A helical minibinder on a CD59-like surface

The surface we are looking at is made of a few strands, with a helix along one side and loops around the edges. It belongs to a CD59 glycoprotein-like protein from Euteleosteomorpha, and an 80-residue minibinder covers it with its first and third helices. All structures here are computed, and every statement about binding is a prediction from a modelled interface, never a measurement.

Here is the target: MERCQYSDRYRTMKFLVLSLALALVFTTGSSLNCHRCVSRHAGQSCDLIMESCKPGKDACAAAKFTRAPFGQYQKCMAMSDCEMLKRNSYIEMKCCDGDMCNTF

Here is the starting binder: EDEMVRDFKLFYKVIYRQLSKKKQKIGEKLYKRSLRILRAYLEAAEEAEEEGDEEQRRYYRRKAMRAMIVFMLRMTQLMQ

The predicted pose of the binder on its target:
């Protein structure tokens, strides 16, 4: 590419910087948010709060233990970990990747 | 290997790697103790089956299932 004149290159750099800044804004979008709740016992309610998922946690999980004494949890989790837990015969597991999607 | 032991170990493996190093040591101790309890109940259930005592077999399998779920609950509390 032929070299631009000084003033044209300066203006081109401004547009490139603005375009890069805009791209960074679009790429810095919020992390996935999930419901967070862990109960210790069947029938024990917990207050749902929002958890902002750390890097590597790309899914929301909702899990119920299917045998006594029962229990449940909702939290951020890696999708691969969540899918592995679906294979457990004693857990009803929901794995999803939408904001706050881990409802029962 | 019994299905319960397989599911117990899978749950531990998945949760263990989500724990901090400090909590991993706590989780490892909990795992070893709980696995011993689980196996003892399953062995008792197998002995009852060999003797034809279906009532005791079901009793010990219920105890095993409860011990497994208690372990899973304790591990999920450790994730907090």
């Amino acid at each position: 590419m032929e070299r631009c004149q000084y003033s044209d290159r300066y203006r081109t750099m401004k547009f490139l910087v603005l375009s890069l800044a805009l791209a960074l804004v679009f790429t810095t979008g919020s992390s996935l948010n999930c419901h967070r709740c862990v109960s210790r016992h069947a029938g024990q309610s917990c207050d749902l709060i929002m958890e902002s998922c750390k890097p590597g946690k790309d899914a929301c999980a909702a899990a119920k233990f299917t045998r006594a004494p029962f229990g449940q949890y909702q939290k951020c989790m890696a999708m691969s970990d969540c899918e592995m837990l679906k294979r457990n015969s004693y857990i009803e597991m929901k794995c999803c990747d939408g904001d706050m999607c881990n409802t029962f | 290997e019994d299905e319960m032991v397989r599911d117990f170990k899978l749950f531990y493996k998945v949760i263990y790697r989500q724990l901090s190093k400090k909590k991993q040591k706590i989780g490892e101790k909990l795992y070893k103790r709980s696995l011993r309890i689980l196996r003892a109940y399953l062995e008792a259930a197998e002995e009852a089956e060999e003797e034809g005592d279906e009532e005791q077999r079901r009793y010990y399998r219920r105890k095993a299932m409860r011990a497994m779920i208690v372990f899973m609950l304790r591990m999920t509390q450790l994730m907090q």

Binder helix 1 lies against the target helix carrying Asp81, Met84 and Leu85, and the adjoining loop from Asn88 to Tyr90. Binder helix 3 crosses the target's strand residues Phe65 and Tyr73 and its loop from Arg67 to Gly71. Each trial makes one or more replacements in the best binder so far, which we call the parent.

We begin in helix 1. Following Asp7 to Gly, the complex shows greatly impaired predicted binding. The aspartate packs against target Asn88 and hydrogen bonds to Ser89, backbone included, whereas the glycine variant has no reliable placement on the target. Glycine removes the polar side chain and tends to loosen helices, and either effect could matter. We keep the starting design.

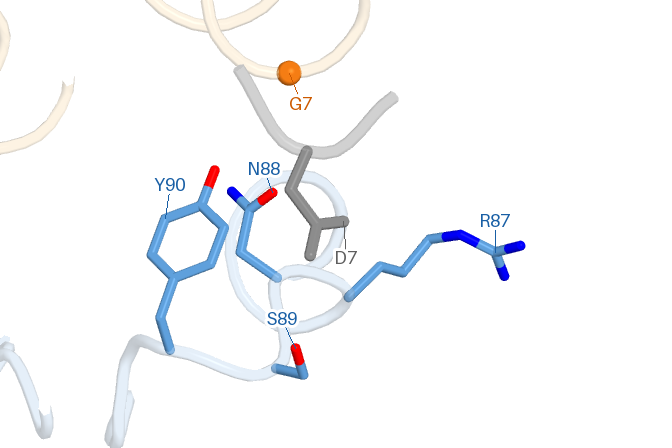
Binder Asp7 to Gly beside target Asn88, Ser89 and Tyr90, with the old side chain gray, the new one orange and the target's residues blue. In every panel, a dashed line is a polar contact in that particular model; a bond that most other predictions lack is treated as absent in the text.

In helix 3 the replacement is Leu73 to Met, and predicted binding is weakened relative to the parent. Leucine rests on target Phe65 and Gly71, and methionine keeps those contacts while adding Pro69. The contacts do not explain the decline, though a more flexible chain may fit less snugly. Leucine stays.

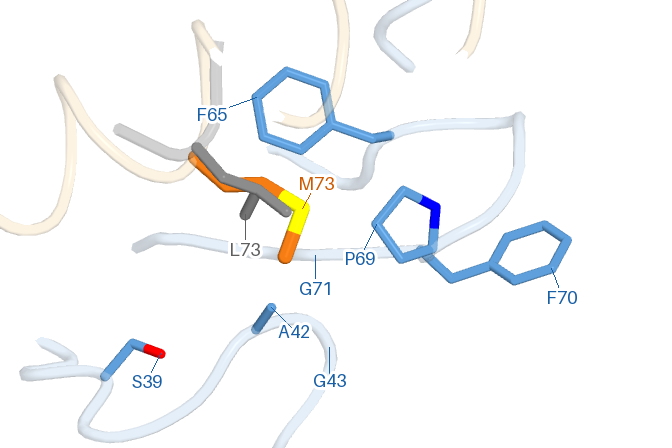
Binder Leu73 to Met near target Phe65, Pro69 and Gly71.

Given Asp7 to Pro with Gln18 to Ile, we would expect much diminished binding. No dependable pose emerges. Proline disrupts helical backbones and cannot supply aspartate's hydrogen bonds to target Ser89, while isoleucine cannot supply glutamine's bond to target Lys75. Either could be responsible, and we keep neither.

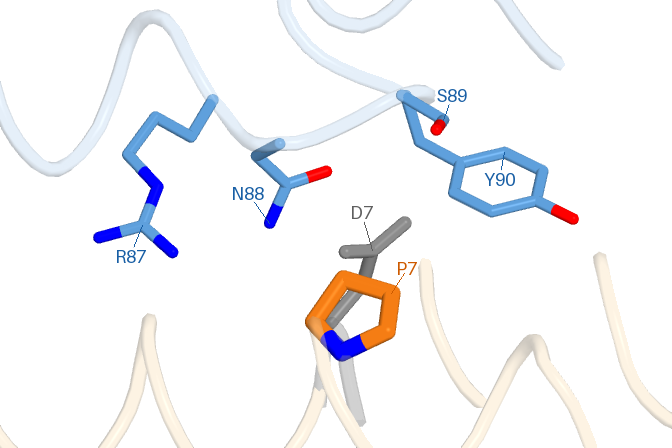
Binder Asp7 to Pro near target Asn88 and Ser89, with the variant laid onto the parent's pose.

After Ile69 to Met, in helix 3, the modelled complex shows greatly improved binding. Isoleucine packs against target Phe65, Arg67 and Pro69, and methionine keeps Phe65 and Arg67 but trades Pro69 for Tyr90. Elsewhere, binder Leu73 gains target Ala42 and Pro69, binder Gln77 hydrogen bonds to the backbone of target Arg40, and binder Met4 leaves target Tyr90. The longer, unbranched side chain probably reaches between the aromatic rings and lets the helix settle differently. This becomes the parent.

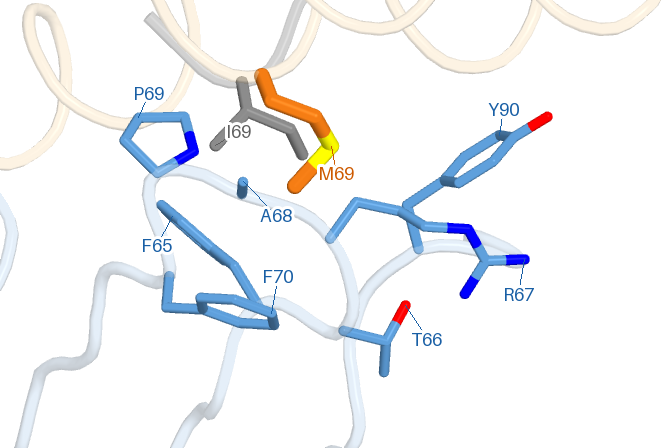
Binder Ile69 to Met among target Phe65, Arg67, Pro69 and Tyr90.

For Leu10 to Ile with Val70 to Thr, the prediction is essentially unchanged relative to the parent. Isoleucine lies on target Met84 as leucine does, while threonine only grazes the target Pro69 that valine packs against. Binder Phe11 gains target Leu85, but binder Asp7 loses its bond to the target Ser89 backbone and binder Leu73 leaves target Ala42. These modest shifts may cancel, and the parent stands.

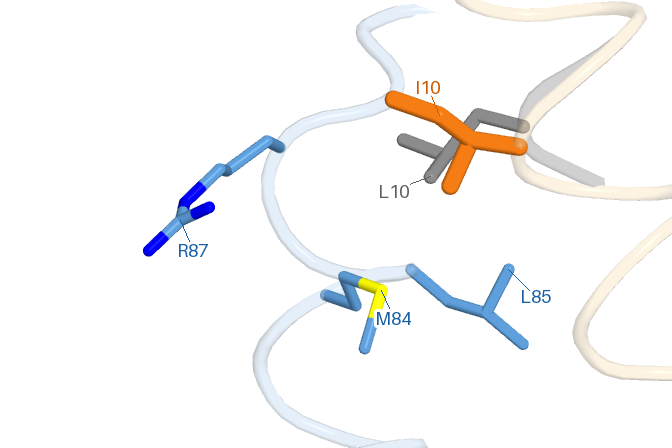
Binder Leu10 to Ile beside target Met84, Leu85 and Arg87.

With Asp7 to Asn and Leu10 to Gln, we would expect improved binding. Asparagine keeps aspartate's contacts with target Asn88 and the Ser89 backbone, adds packing on Tyr90, and bonds to Asn88 through its own backbone. Glutamine still packs on target Met84, and unlike leucine it hydrogen bonds to that residue's backbone and to Asn88. Binder Glu3 also gains packing and a hydrogen bond with target Tyr90. Amides both donate and accept hydrogen bonds, which plausibly suits this polar edge, though we cannot divide the credit. Both replacements go forward.

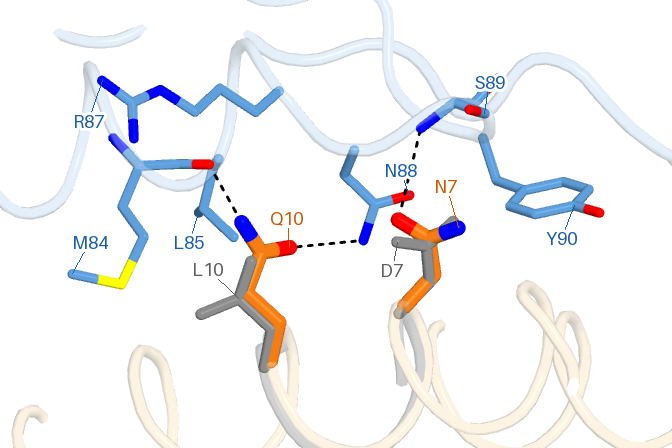
Binder Asp7 to Asn and Leu10 to Gln beside target Met84, Asn88, Ser89 and Tyr90.

Following Asn7 to Asp with Gln18 to Ser, the complex shows impaired predicted binding. Aspartate retains only the packing on target Asn88. Serine, shorter than glutamine, merely brushes target Lys57 and Lys75, and the hydrogen bond to Lys75 is gone. Binder Glu3 also leaves target Tyr90, and binder Gln10 loses its bond to the target Met84 backbone. Polar contacts thin out at both ends of helix 1, so either replacement may contribute. The parent stays.

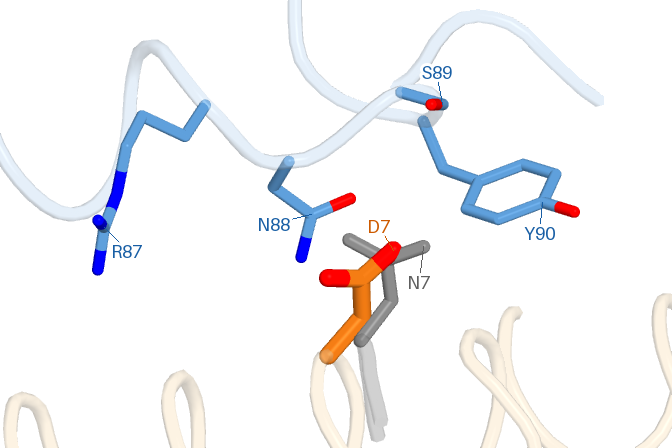
Binder Asn7 to Asp near target Asn88, Ser89 and Tyr90.

The next pair is Phe11 to Met and Gln18 to Met, and predicted binding is severely weakened. In the parent, Phe11 packs against target Phe65 and Ile91, and Gln18 bonds to target Lys75. The variant cannot be placed with confidence. It gives up both a rigid ring in a hydrophobic patch and a polar partner for lysine, either of which might matter, and we set it aside.

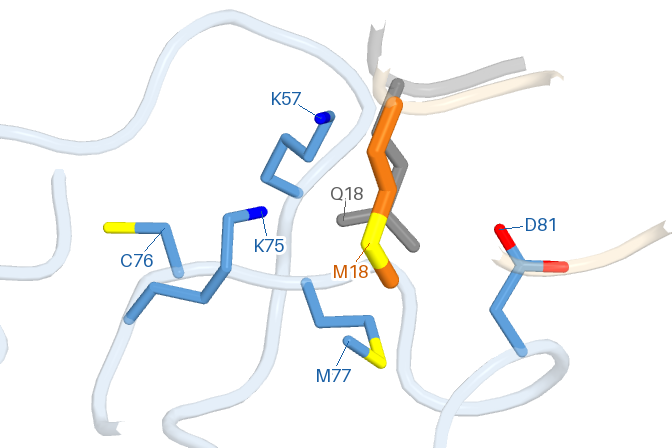
Binder Gln18 to Met near target Lys57, Lys75, Met77 and Asp81, with the variant laid onto the parent's pose.

Given Gln10 to Phe with Leu73 to Lys, expected binding is greatly diminished. Here too there is no trustworthy pose. Phenylalanine puts a bulky ring where glutamine meets target Met84 and Asn88, and lysine puts a charge where leucine rests on target Pro69. Crowding and a poorly accommodated charge are both possible causes. Neither replacement is kept.

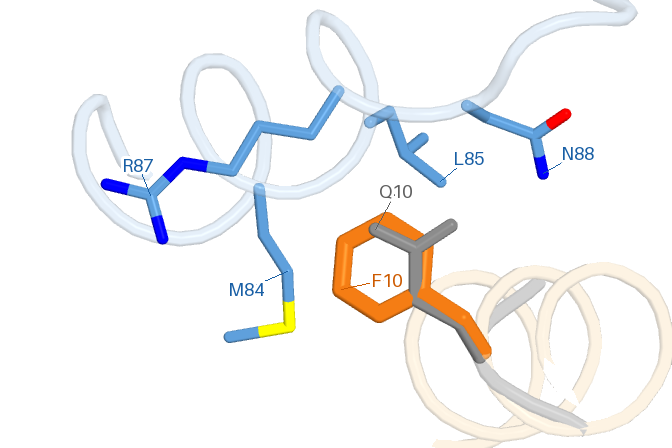
Binder Gln10 to Phe near target Met84, Arg87 and Asn88, with the variant laid onto the parent's pose.

After Asn7 to Asp with Gln18 to Met, the modelled complex shows impaired binding. This time aspartate keeps all of asparagine's contacts, while methionine packs on target Lys75 and Met77 without glutamine's hydrogen bond. Binder Thr76 gains target Phe65, but binder Glu3 again leaves target Tyr90 and binder Gln10 loses its bond to target Asn88. The added packing apparently does not repay the lost polar contacts, and the parent stays. Since this pose holds with Met18, suspicion for the earlier double methionine result shifts toward Phe11 to Met.

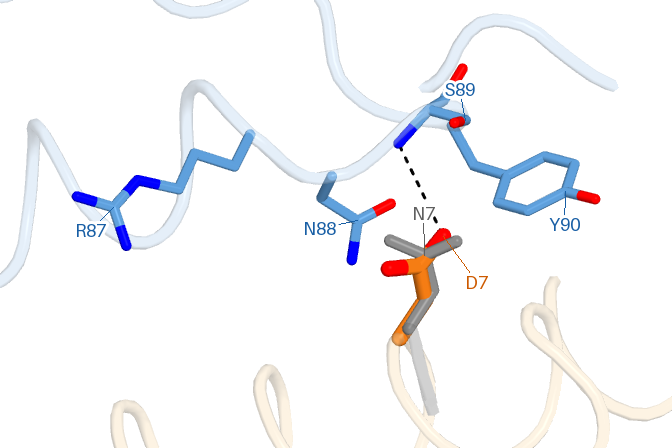
Binder Asn7 to Asp beside target Arg87, Asn88, Ser89 and Tyr90.

For Leu73 to Glu, the prediction is weaker binding than the parent's. Glutamate keeps leucine's contact with target Pro69 and adds packing and a hydrogen bond to the backbone of target Ala42, while binder Val70 comes away from Pro69. Stripping water from a carboxylate in this largely nonpolar spot may cost more than the new bond returns. We keep leucine.

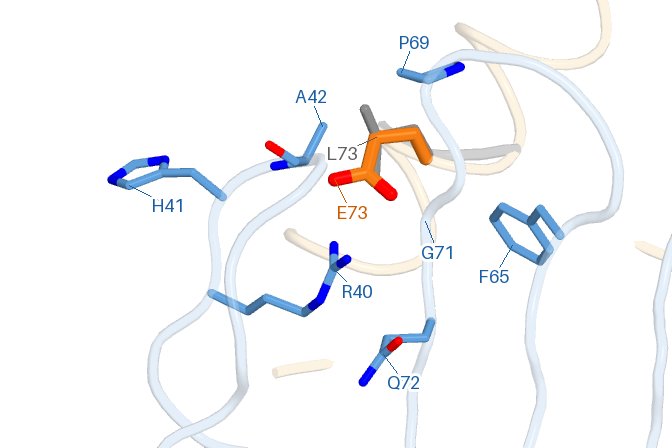
Binder Leu73 to Glu near target Ala42, Phe65 and Pro69.

With Gln10 to Met and Phe11 to Met, we would expect sharply diminished binding. No convincing pose is found. The variant lacks glutamine's hydrogen bonds to target Met84 and Asn88, as well as the ring against target Phe65 and Ile91. Both variants carrying Met11 lose their pose, which suggests the ring matters, although it is never replaced alone. The parent is retained.

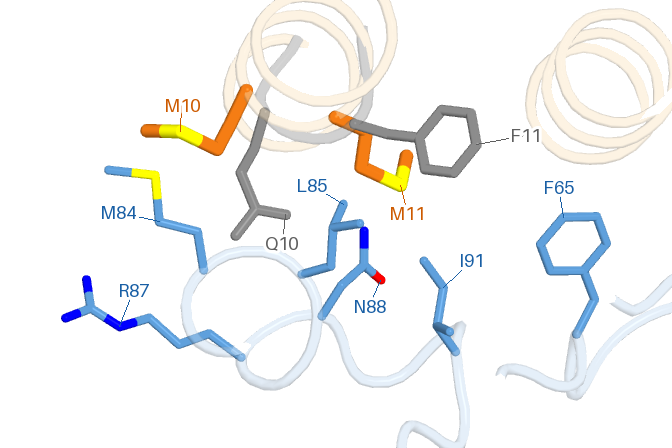
Binder Phe11 to Met and Gln10 to Met near target Phe65, Met84, Asn88 and Ile91.

Following Met65 to Glu, in helix 3, the complex shows about the same predicted binding. Glutamate packs on target Arg67 and Tyr90 as methionine does, and adds a salt bridge with Arg67. Meanwhile binder Glu3 loses target Tyr90 and binder Val14 loses target Met84. Those losses may offset the salt bridge, so methionine remains.

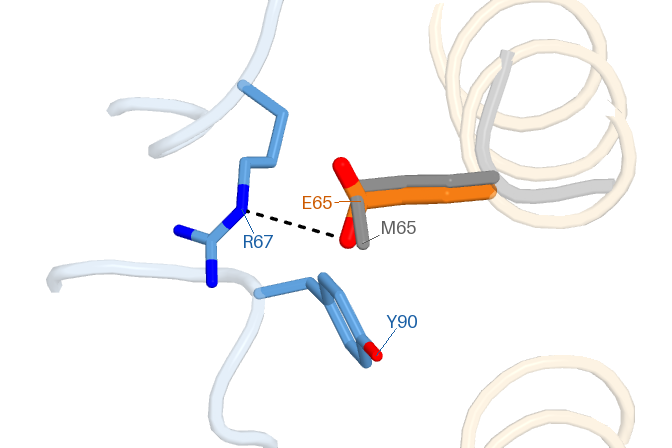
Binder Met65 to Glu beside target Arg67 and Tyr90.

Near the end of helix 3 the replacement is Gln77 to Ala, and predicted binding is practically unchanged. Both side chains pack against target Arg40, so glutamine's length and amide seem to add little. The parent stays as it is.

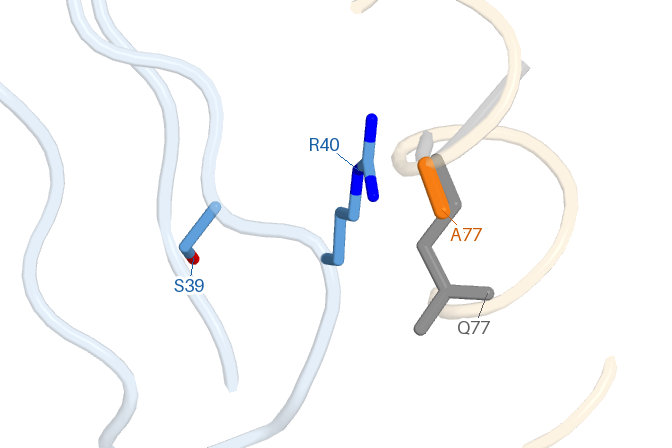
Binder Gln77 to Ala near target Ser39 and Arg40.

Given Phe71 to Ala together with Gln77 to Ala, we would expect improved binding. Ala77 packs on target His41 where glutamine packs on Arg40, and binder Gln80 loses a hydrogen bond to the target Val38 backbone. Because Gln77 to Ala alone is neutral, the gain points to Phe71 to Ala, by itself or in combination. Yet neither residue at binder position 71 steadily touches the target, so the contacts offer no explanation, and the effect may come through the binder's own packing. Both alanines enter the parent.

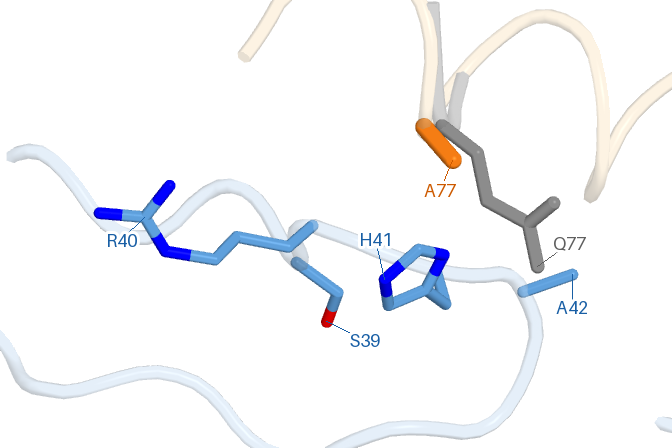
Binder Gln77 to Ala near target Arg40, His41 and Ala42.

After Gln10 to Met on its own, the modelled complex shows roughly unchanged binding. Methionine gives up glutamine's hydrogen bonds but packs along target Met84, Arg87 and Asn88, so packing can apparently stand in for them. Although the parent has since changed, this further implicates Met11 in the earlier pairing of the two. Glutamine stays.

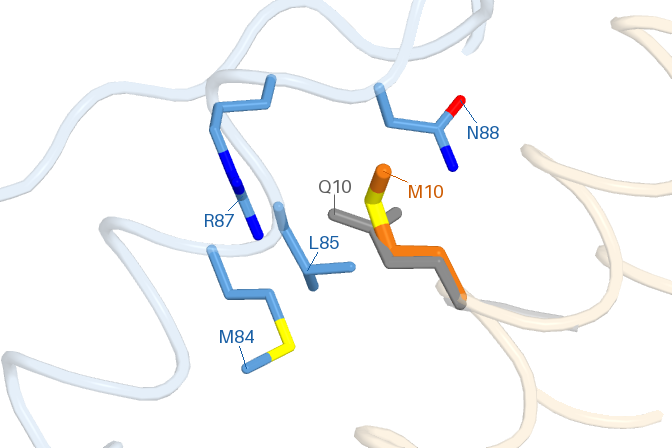
Binder Gln10 to Met beside target Met84, Arg87 and Asn88.

For Ala77 to Gly, predicted binding is far weaker than the parent's. Alanine packs against target His41, and with glycine the binder has no reliable pose. Glutamine and alanine both serve here and both favor helices, so glycine may be fraying the end of helix 3 as well as removing a contact. We keep alanine.

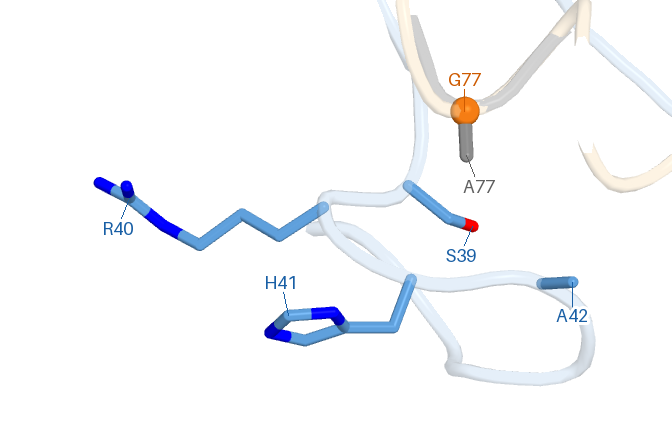
Binder Ala77 to Gly near target Arg40 and His41, with the variant laid onto the parent's pose.

With Val14 to Tyr and Gln18 to Trp, expected binding is greatly diminished. In this parent, valine fits against target Asp81, Met84 and Leu85, and glutamine hydrogen bonds to target Lys57, Lys75 and Asp81. The variant has no credible placement. Large rings a turn apart probably crowd the target helix, and tryptophan is unlikely to reproduce that polar network. The pair is dropped.

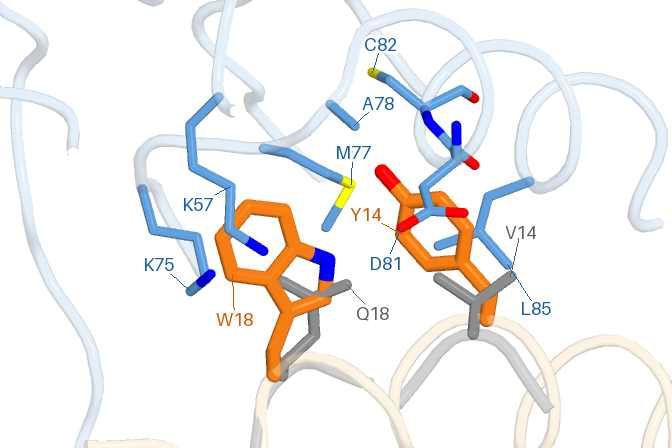
Binder Gln18 to Trp and Val14 to Tyr near target Lys57, Lys75, Asp81 and Leu85, with the variant laid onto the parent's pose.

Following Leu73 to Phe with Thr76 to Tyr, the complex shows greatly impaired predicted binding. Phenylalanine keeps target Phe65 and Pro69 and adds Ala42, Phe70 and Gly71. Tyrosine keeps target Phe65 and Tyr73, adds Val38 and hydrogen bonds to Ser39. However, binder Ala77 leaves target His41 and binder Met79 leaves target Tyr73. The rings may prop the end of helix 3 away, so touching more residues need not mean fitting better. The parent stands.

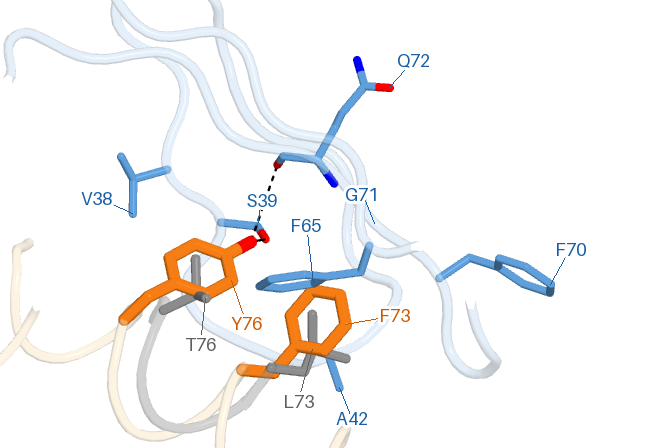
Binder Leu73 to Phe and Thr76 to Tyr among target Val38, Ser39, Ala42, Phe65 and Phe70.

That parent is the best design overall, with a confidently modelled interface and far better predicted binding than the start. It carries Asp7 to Asn, Leu10 to Gln, Ile69 to Met, Phe71 to Ala and Gln77 to Ala.

Here is its sequence: EDEMVRNFKQFYKVIYRQLSKKKQKIGEKLYKRSLRILRAYLEAAEEAEEEGDEEQRRYYRRKAMRAMMVAMLRMTALMQ

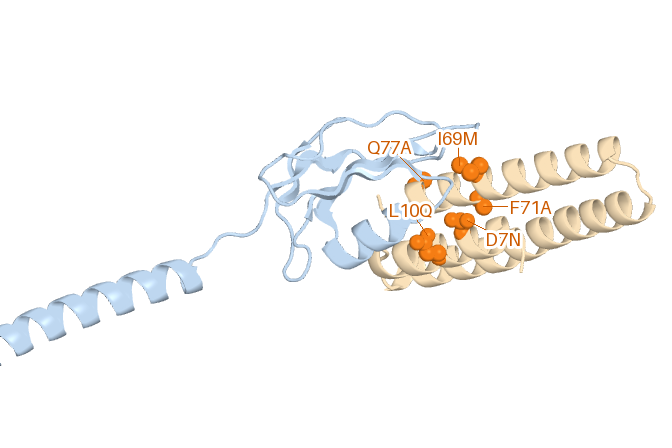
The whole final complex, with the target pale blue, the binder pale orange and the side chains that differ from the start as orange spheres.

So what does this target want? The predictions favor a hydrophobic center around target Phe65, supplied by binder Phe11, Met69, Met72 and Leu73. The clearest gain comes from methionine at position 69, reaching target Tyr90. Position 73 does best with leucine, and position 11 appears to need its ring. Compact binder Val14 and Thr76 sit against the target's helix and strands respectively.

Around that center, the predictions favor polar partners: binder Asn7 at the target's Asn88 to Tyr90 loop, and binder Gln18 among target Lys57, Lys75 and Asp81, although the evidence for these amides comes mostly from paired replacements. Binder Arg17 forms a salt bridge with target Asp81 but is untested. There is latitude for glutamine or methionine at binder position 10, methionine or glutamate at 65, and a small residue at 77, where alanine does best together with alanine at 71.

Finally, the predictions argue against glycine or proline at the helical contact positions tried, against charge at binder position 73, and against pairs of large rings at 14 and 18 or at 73 and 76.